Designing a helical minibinder against a Pseudomonas DUF1214 protein

The site posed a problem of mixed chemistry: aromatic and aliphatic side chains lay among charged ones, across both strands and loops. A binder had to cover the greasy surface without leaving the polar groups short of partners. The target was a DUF1214 domain-containing protein from an unclassified Pseudomonas, possibly a single domain of it.

Target sequence: MAWRYIYANDPVEAVYPMALHDAQGQLLDGSNTYRLHFAAGQLPPVDAFWSLTLYDGKTQLLVANPLSRYALGDRSPDLHYDTDGGLTLTLAKTAPTQTPQSNWLPTPEGPFNLLLRLYLPQQWALDGSYQLPTIEAVNGEG

Starting binder sequence: MKSKMSKEEIYLLILFHIFEFMAQLSKLAYYIKDPEDYEREFEIYMEHALEILQQILEALEESQ

A model of the two together, with the target as the first chain:
């Protein structure tokens, strides 16, 4: 539900799932903080690498931020993986205090979208077997 | 020991990156009219594009 695929030229070389909504069907917006979670064994199956890029939803441009961090992926330094091998990223407009900053991808104040790029995707990313990550808004105070 | 990526796959990956960078430059030209703002955003996009190119080159080295 949260993701839709964008095909470049030939999906064997690269596929670009895009997210505009969270797991509850609400538009992604920097007024919320989100946890994007790859389950254990469900990191993007690629022969080259994967990268998650964040774009401002109003301008469609990259989001300037103090870290100059526009994307996170399996080649990003110092990512903290879950003990079971999964991976959780924090999408927030301000630096998190309860989760590793190395896993933080800054959002704008308003709407944003995500583009997950899989470079040289393996077959099960192409045949519908791959489970894309979940995106959950995290409101610690109701 | 065989490479996981063929030279054709590497060439296509670099080509995809070039096309994507060109598409992002077109997006900048469409949305940004002030030359100083354009230069600032171009530098951001160039930084991002160079980072991805570096990752492509690292993946190539590891596939040997």
């Amino acid at each position: 539900m949260a993701w839709r695929y964008i095909y470049a030229n030939d999906p064997v070389e690269a596929v670009y799932p895009m997210a505009l909504h969270d797991a509850q069907g609400q538009l992604l917006d920097g007024s919320n903080t989100y946890r994007l979670h790859f389950a254990a064994g469900q990191l993007p199956p690629v022969d080259a690498f994967w990268s998650l890029t964040l774009y401002d939803g109003k301008t469609q441009l990259l989001v300037a931020n103090p870290l100059s961090r526009y994307a996170l992926g399996d080649r990003s330094p110092d990512l903290h993986y879950d003990t079971d091998g999964g991976l959780t990223l924090t999408l927030a407009k301000t630096a998190p205090t309860q989760t590793p900053q190395s896993n933080w991808l800054p959002t704008p104040e308003g709407p944003f979208n995500l583009l997950l790029r899989l470079y040289l995707p393996q077959q099960w990313a192409l045949d519908g077997s791959y489970q894309l990550p979940t995106i959950e808004a995290v409101n610690g105070e109701g | 020991m065989k490479s996981k990526m063929s030279k054709e796959e590497i060439y296509l990956l670099i080509l995809f990156h070039i096309f994507e960078f060109m598409a992002q430059l077109s997006k900048l030209a469409y949305y940004i009219k002030d030359p100083e703002d354009y230069e600032r955003e171009f530098e951001i996009y160039m930084e991002h594009a160079l980072e991805i190119l570096q990752q492509i080159l690292e993946a190539l080295e590891e596939s040997q």

The binder had 64 residues and two helices. Each mutant was made from the running best, initially this starting design, and compared with it. All structures and binding effects described here were calculated, and none was measured.

Mutant 1. Changing Phe16 to Leu and Glu47 to Ile raised computed binding. In the first helix, Phe16 had rested on target Ala14, whereas leucine only grazed that area. In the second, position 47 stayed at the fringe of target Tyr70 but shed its charge. Binder Ser3 also gained a hydrogen bond to target Asp47. Neither change could be credited alone, and the pair became the running best.

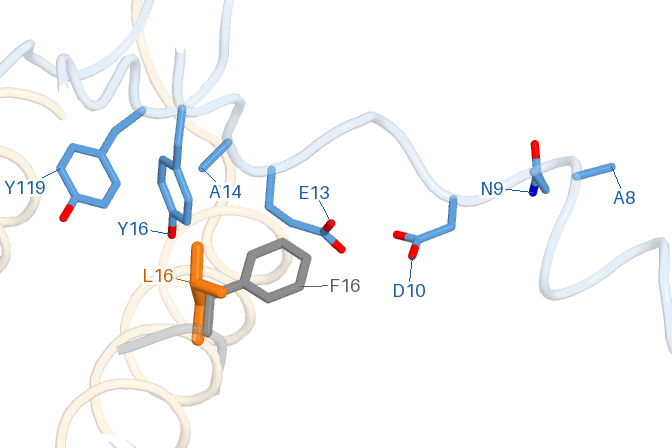
Phe16 to Leu near target Glu13, Ala14, Tyr16 and Tyr119, with the old side chain gray, the new one orange and target residues blue. Throughout, dashed lines are the polar contacts of just the one model drawn; the text follows the consensus of the predictions, so the two can differ.

Mutant 2. With Met1 to Ile and Gln55 to Glu, computed binding fell sharply. No reliable pose emerged. Met1 had made no lasting contact, while Gln55 had lain against target Phe49 and Arg75. That made position 55 the likelier cause, perhaps because a carboxylate is costly to bury beside an aromatic ring.

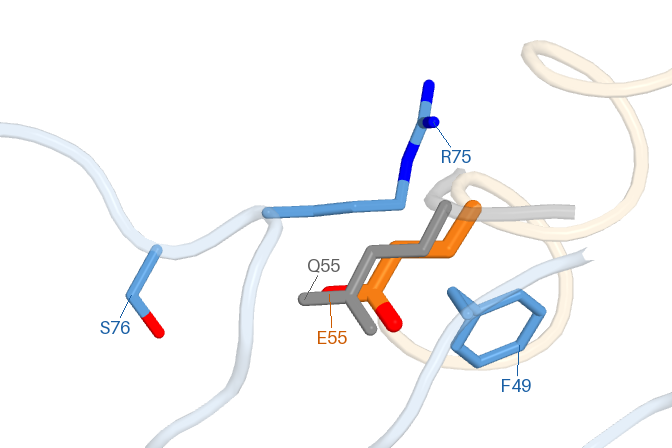
Gln55 to Glu beside target Phe49, Arg75 and Ser76.

Mutant 3. Met1 to Tyr together with Glu20 to Val was predicted to destabilize the complex. The binder could not be placed with confidence. Glu20, in the first helix, had hydrogen-bonded to target Tyr16 and formed a salt bridge with target Arg117. Valine can do neither, which probably mattered more than the change at the terminus.

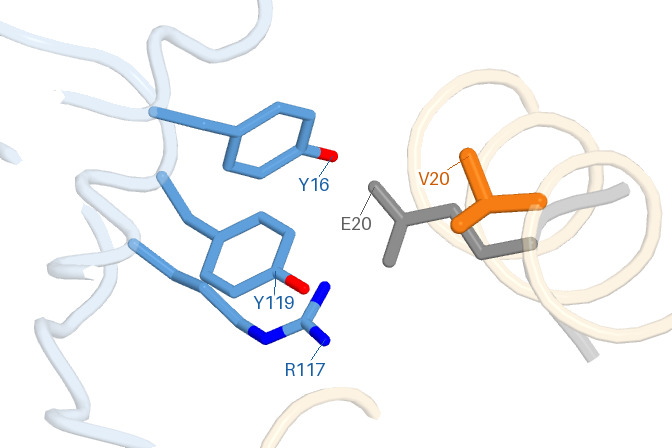
Glu20 to Val with target Tyr16, Arg117 and Tyr119.

Mutant 4. Computed binding went far down with Ile47 to Tyr and His48 to Met. His48 had sat against target Leu62 and Tyr70, and Ile47 at the edge of that tyrosine. Without a dependable pose, I could not tell whether the added ring or the loss of histidine was responsible.

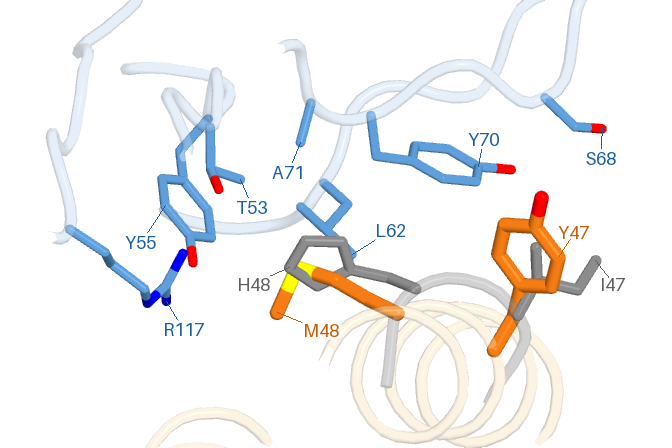
Ile47 to Tyr and His48 to Met near target Leu62, Tyr70 and Ala71.

Mutant 5. Leu16 to Tyr, paired with Glu41 to Asp, was predicted to destabilize the complex strongly. The docking became uncertain. Leu16 had only brushed the target around Ala14, as Glu41 had at target Leu61 and Leu62. Tyrosine may have crowded its site, although the starting phenylalanine had fitted there, and such light contacts explained little.

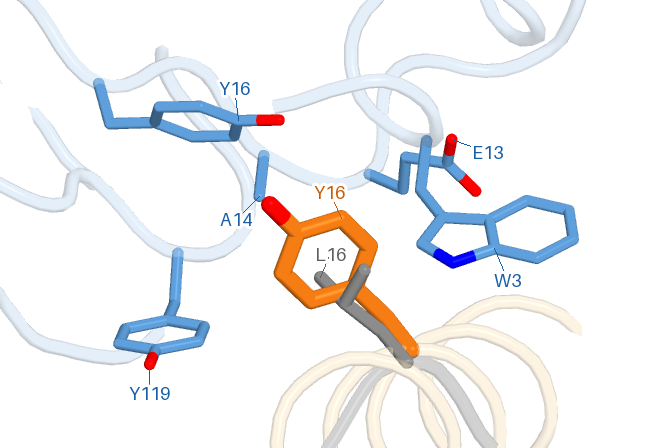
Leu16 to Tyr among target Glu13, Ala14, Tyr16 and Tyr119.

Mutant 6. Changing Leu12 to Glu and Glu58 to Val brought a large drop in computed binding. There was no trustworthy pose, but both changes looked electrostatically unfavorable. Leu12 had leaned on target Glu13, so an acid there would face a like charge, and valine removed the salt bridge from Glu58 to target Arg75.

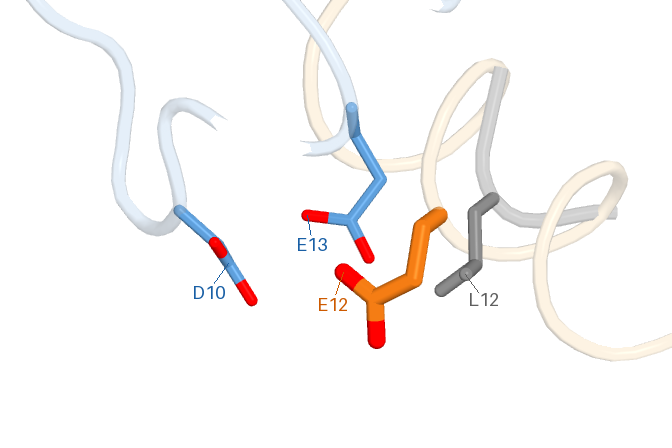
Leu12 to Glu near target Asp10 and Glu13.

Mutant 7. Glu9 to Ile lowered computed binding. Both side chains lay against target Leu120 from the first helix, and binder His48 even gained a contact with target Thr53. Isoleucine might seem the natural partner for a leucine, and the contacts did not account for the decline.

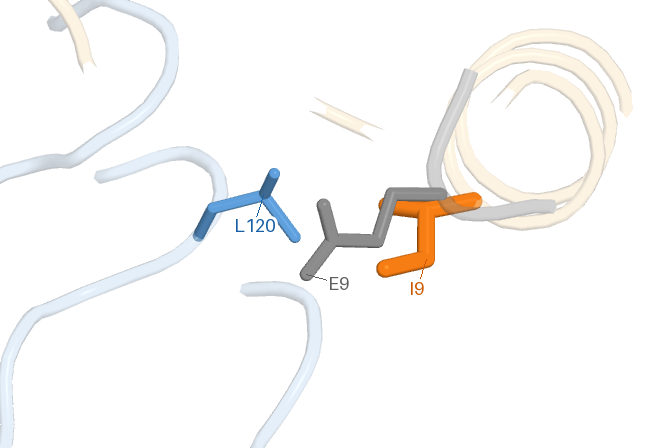
Glu9 to Ile beside target Leu120.

Mutant 8. Ile47 to Val with Gln55 to Glu was predicted to destabilize the complex severely. Again the binding mode was unresolved. Valine merely trimmed a side chain at the margin of target Tyr70. Since mutant 2 had shared Glu55, suspicion fell on that charge next to target Phe49, despite the nearby target Arg75, though it was never tested alone.

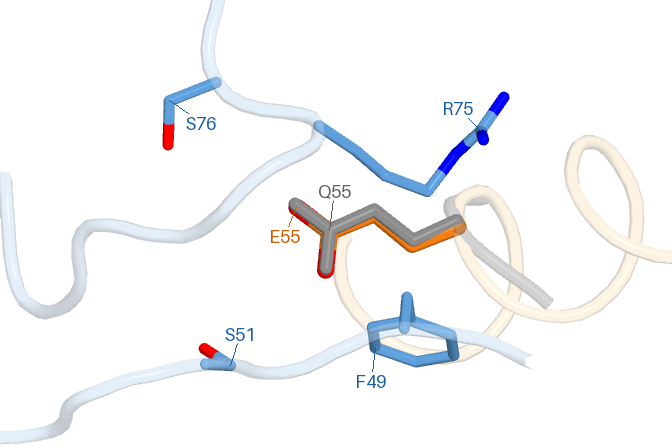
Gln55 to Glu with target Phe49, Ser51, Arg75 and Ser76.

Mutant 9. Computed binding went down when Ile44 was changed to Phe. Isoleucine had nestled against target Leu62, Ala64 and Tyr70. The ring left Ala64 and reached target Thr53 and Ala71, and the whole binder shifted. Binder Ser3 lost its hydrogen bond, binder Met5 came off target Ala48 and Leu120, and binder Glu9 approached the like-charged target Asp47. Extra bulk here apparently cost the fit elsewhere.

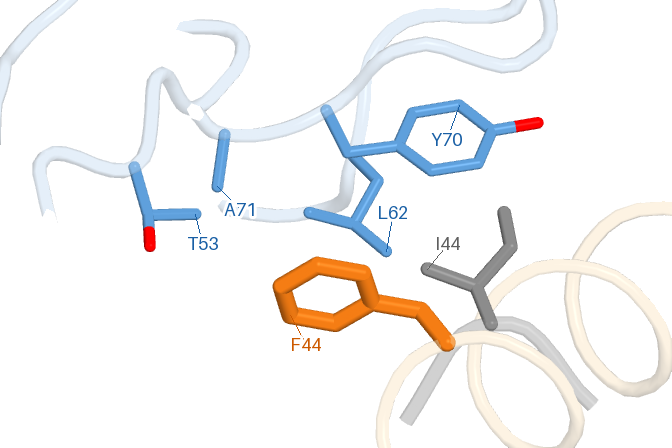
Ile44 to Phe near target Thr53, Leu62, Tyr70 and Ala71, with the old binder laid onto the new pose.

Mutant 10. Glu58 to Leu by itself sent computed binding steeply down. No convincing pose remained. Leucine suits a helix but cannot replace the salt bridge to target Arg75, so this result pointed to a need for a polar partner there. It also suggested that losing Glu58 could have sufficed to explain mutant 6.

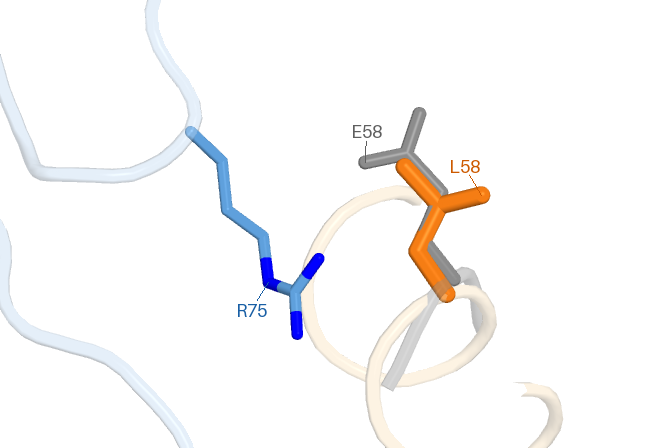
Glu58 to Leu beside target Arg75.

Mutant 11. Ala59 to Gly was predicted to be heavily destabilizing to the complex. The model no longer settled on a pose, although alanine had made only glancing contact with target Arg75. Glycine favors helices poorly and may have loosened the stretch carrying binder Glu58 and Glu62, both partners of that arginine.

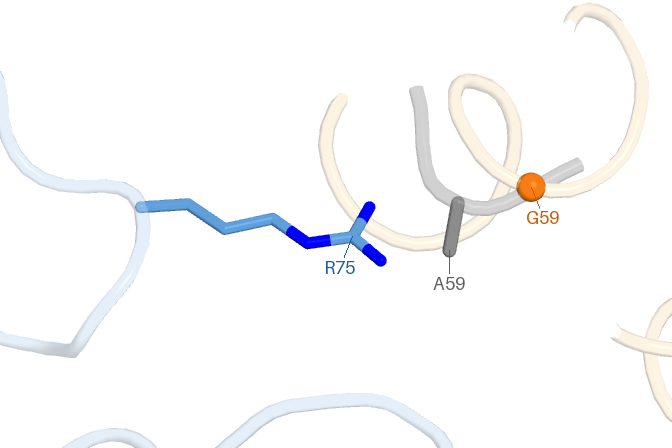
Ala59 to Gly near target Arg75.

Mutant 12. Ser3 to Arg was predicted to stabilize the complex. In the binder's N-terminal loop, serine had offered a hydrogen bond to target Asp47, whereas arginine lay along it and formed a salt bridge. Binder Lys2 also gained contact with target Val46 and a hydrogen bond to the backbone of target Ala48. Charge pairing seemed to secure the loop, and this became the running best.

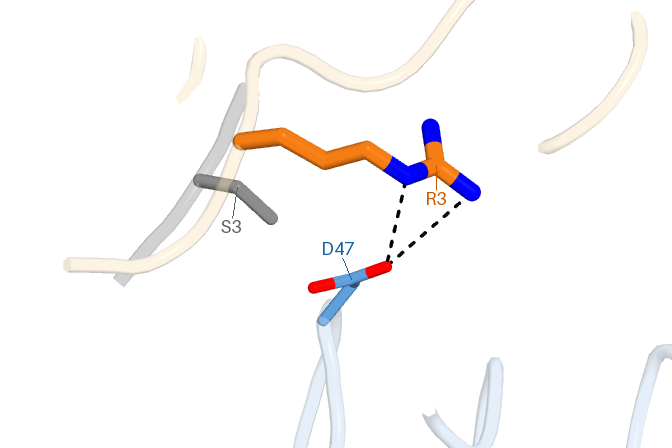
Ser3 to Arg beside target Asp47.

Mutant 13. Computed binding went up with His48 to Leu and Ala59 to Val. Leu48 kept the contacts with target Leu62 and Tyr70, now with a wholly nonpolar side chain. Val59 pressed against target Ala48 and Arg75, which alanine had only skimmed. Binder Glu41 and Ile52 gained contacts with target Leu61 and Tyr119 respectively, while binder Lys27 and Tyr45 lost hydrogen bonds to the backbone of target Gln60 and Leu62. Better packing plausibly outweighed those losses, and both changes were carried forward, their shares unknown.

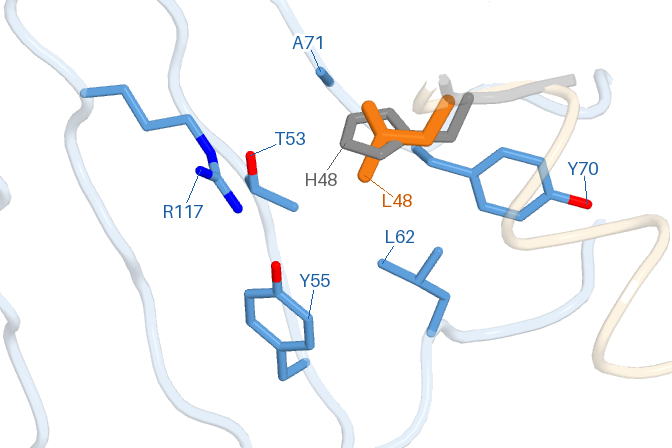
His48 to Leu among target Thr53, Tyr55, Leu62 and Tyr70.

Mutant 14. Changing Lys2 to Glu and Glu62 to Gln cut computed binding drastically. Lys2 had lain against target Asp47 and bonded to the backbone of target Ala48; glutamate made no stable contact, presumably repelled by the aspartate. Near the other end of the binder, Gln62 kept a hydrogen bond to target Arg75 in place of the salt bridge. Either loss could have contributed.

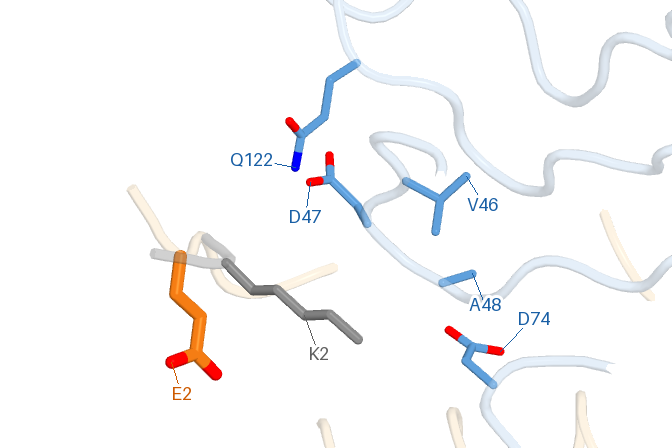
Lys2 to Glu near target Val46, Asp47 and Ala48.

Mutant 15. Ile32 to Glu plus Glu58 to Gln was predicted to destabilize the complex. Position 32, in the loop between the helices, still touched target Leu61 but now set a charge against it. Gln58 reduced the salt bridge with target Arg75 to a hydrogen bond. New contacts from binder Lys27 and Leu28 evidently did not compensate. The pose survived, however, as it had not with valine or leucine at position 58.

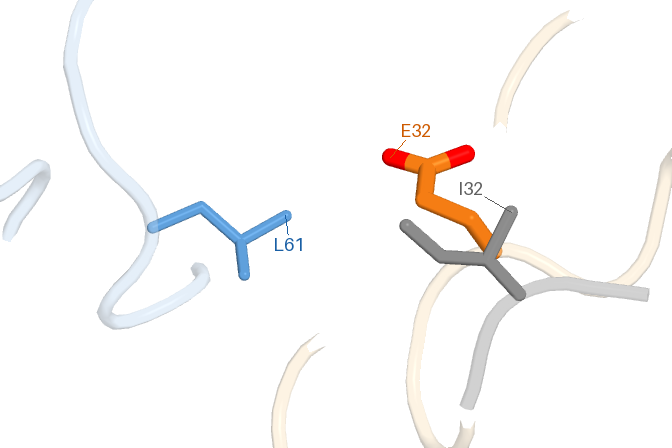
Ile32 to Glu beside target Leu61.

Mutant 16. Leu13 to Asn and Tyr45 to Leu together produced a major fall in computed binding. Leu13 had fitted against target Glu13, Tyr119 and Leu120; asparagine lost the first and put a polar amide against the others. Tyr45 had covered target Leu61 and Leu62 and bonded to the backbone of target Gln60, while leucine scarcely reached Leu62. Binder Ile32 also left target Leu61.

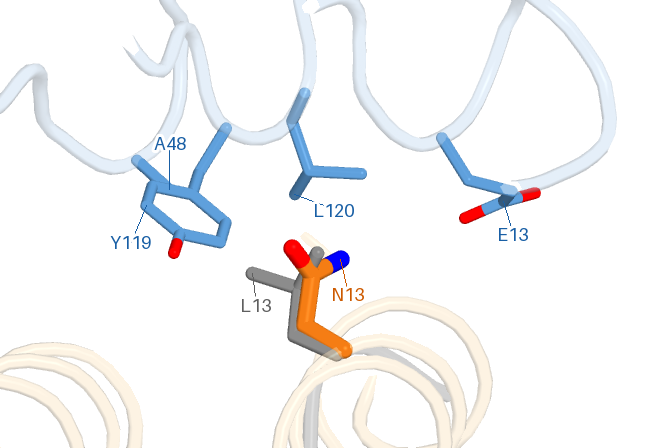
Leu13 to Asn among target Glu13, Ala48, Tyr119 and Leu120.

Mutant 17. With Met1 to Asp and Tyr45 to Glu, computed binding was essentially unchanged. Position 1 remained at the outskirts of target Gln122. Glu45 kept contact with target Leu62 but gave up Leu61 and the Gln60 backbone, which binder Lys27 took over. This tolerance hinted that Asn13 had been the larger liability in mutant 16. The running best stayed as it was.

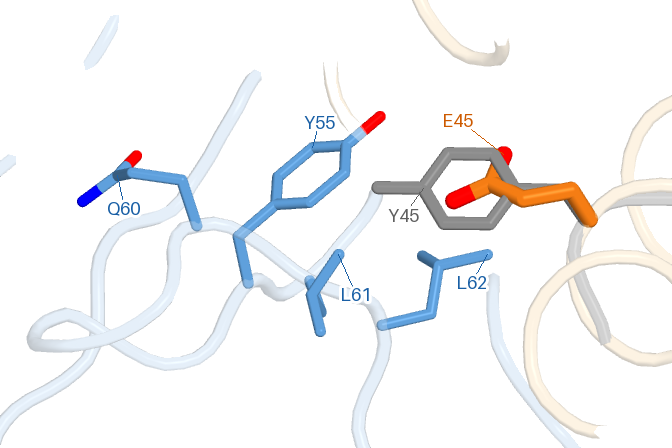
Tyr45 to Glu near target Tyr55, Gln60, Leu61 and Leu62.

Mutant 18. Tyr45 to Trp and Glu51 to Leu were predicted to leave the complex about as stable as before. Tryptophan retained target Leu62 and traded Leu61 and the Gln60 hydrogen bond for contact with target Tyr55, seemingly an even exchange. Position 51 was only marginally in touch with target Ala71 either way. Neither change was kept.

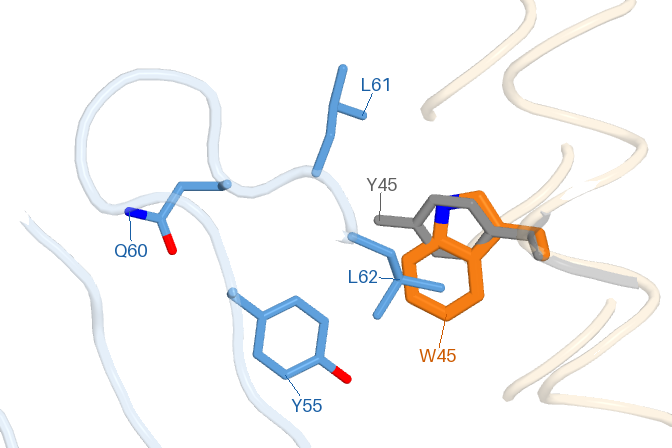
Tyr45 to Trp near target Tyr55, Gln60, Leu61 and Leu62.

The best design overall was mutant 13, which carried Ser3 to Arg, Phe16 to Leu, Glu47 to Ile, His48 to Leu and Ala59 to Val. Its computed binding was far above that of the start, and its interface was modelled with confidence.

Final binder sequence: MKRKMSKEEIYLLILLHIFEFMAQLSKLAYYIKDPEDYEREFEIYMILALEILQQILEVLEESQ

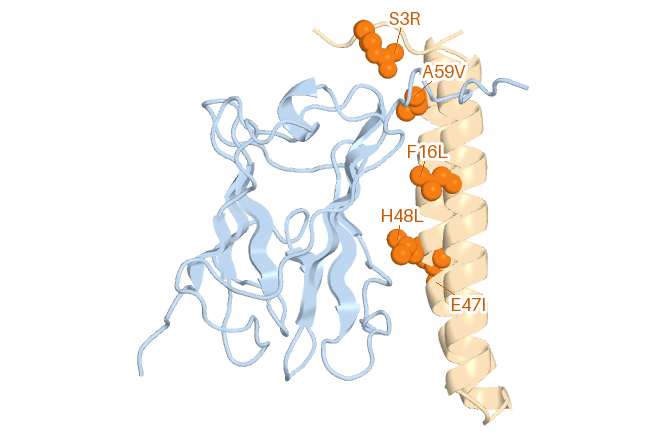
The whole final complex, with the target pale blue, the binder pale orange and the side chains that differ from the start as orange spheres.

The predictions favored a binder that paired the target's charges around a nonpolar middle. Target Asp47 was best met by basic residues, binder Arg3 and probably Lys2. Target Arg75 favored the acids Glu58 and Glu62 of the binder, and target Arg117 and Tyr16 appeared to need binder Glu20.

Between those anchors, the models preferred moderately sized aliphatic side chains: binder Leu13 on target Tyr119 and Leu120, Ile44 and Leu48 on target Leu62 and Tyr70, and Val59 on target Ala48 and Arg75. Neutral residues seemed to suit binder positions 12, 32 and 55. Several of these preferences rested on paired changes. Binder positions 1, 45 and 51 looked more forgiving, provided that 45 kept its hold on target Leu62.

The predictions argued most directly against nonpolar replacements for binder Glu9 or Glu58, phenylalanine at 44 and glycine at 59, and less directly against acids at 2 and 55.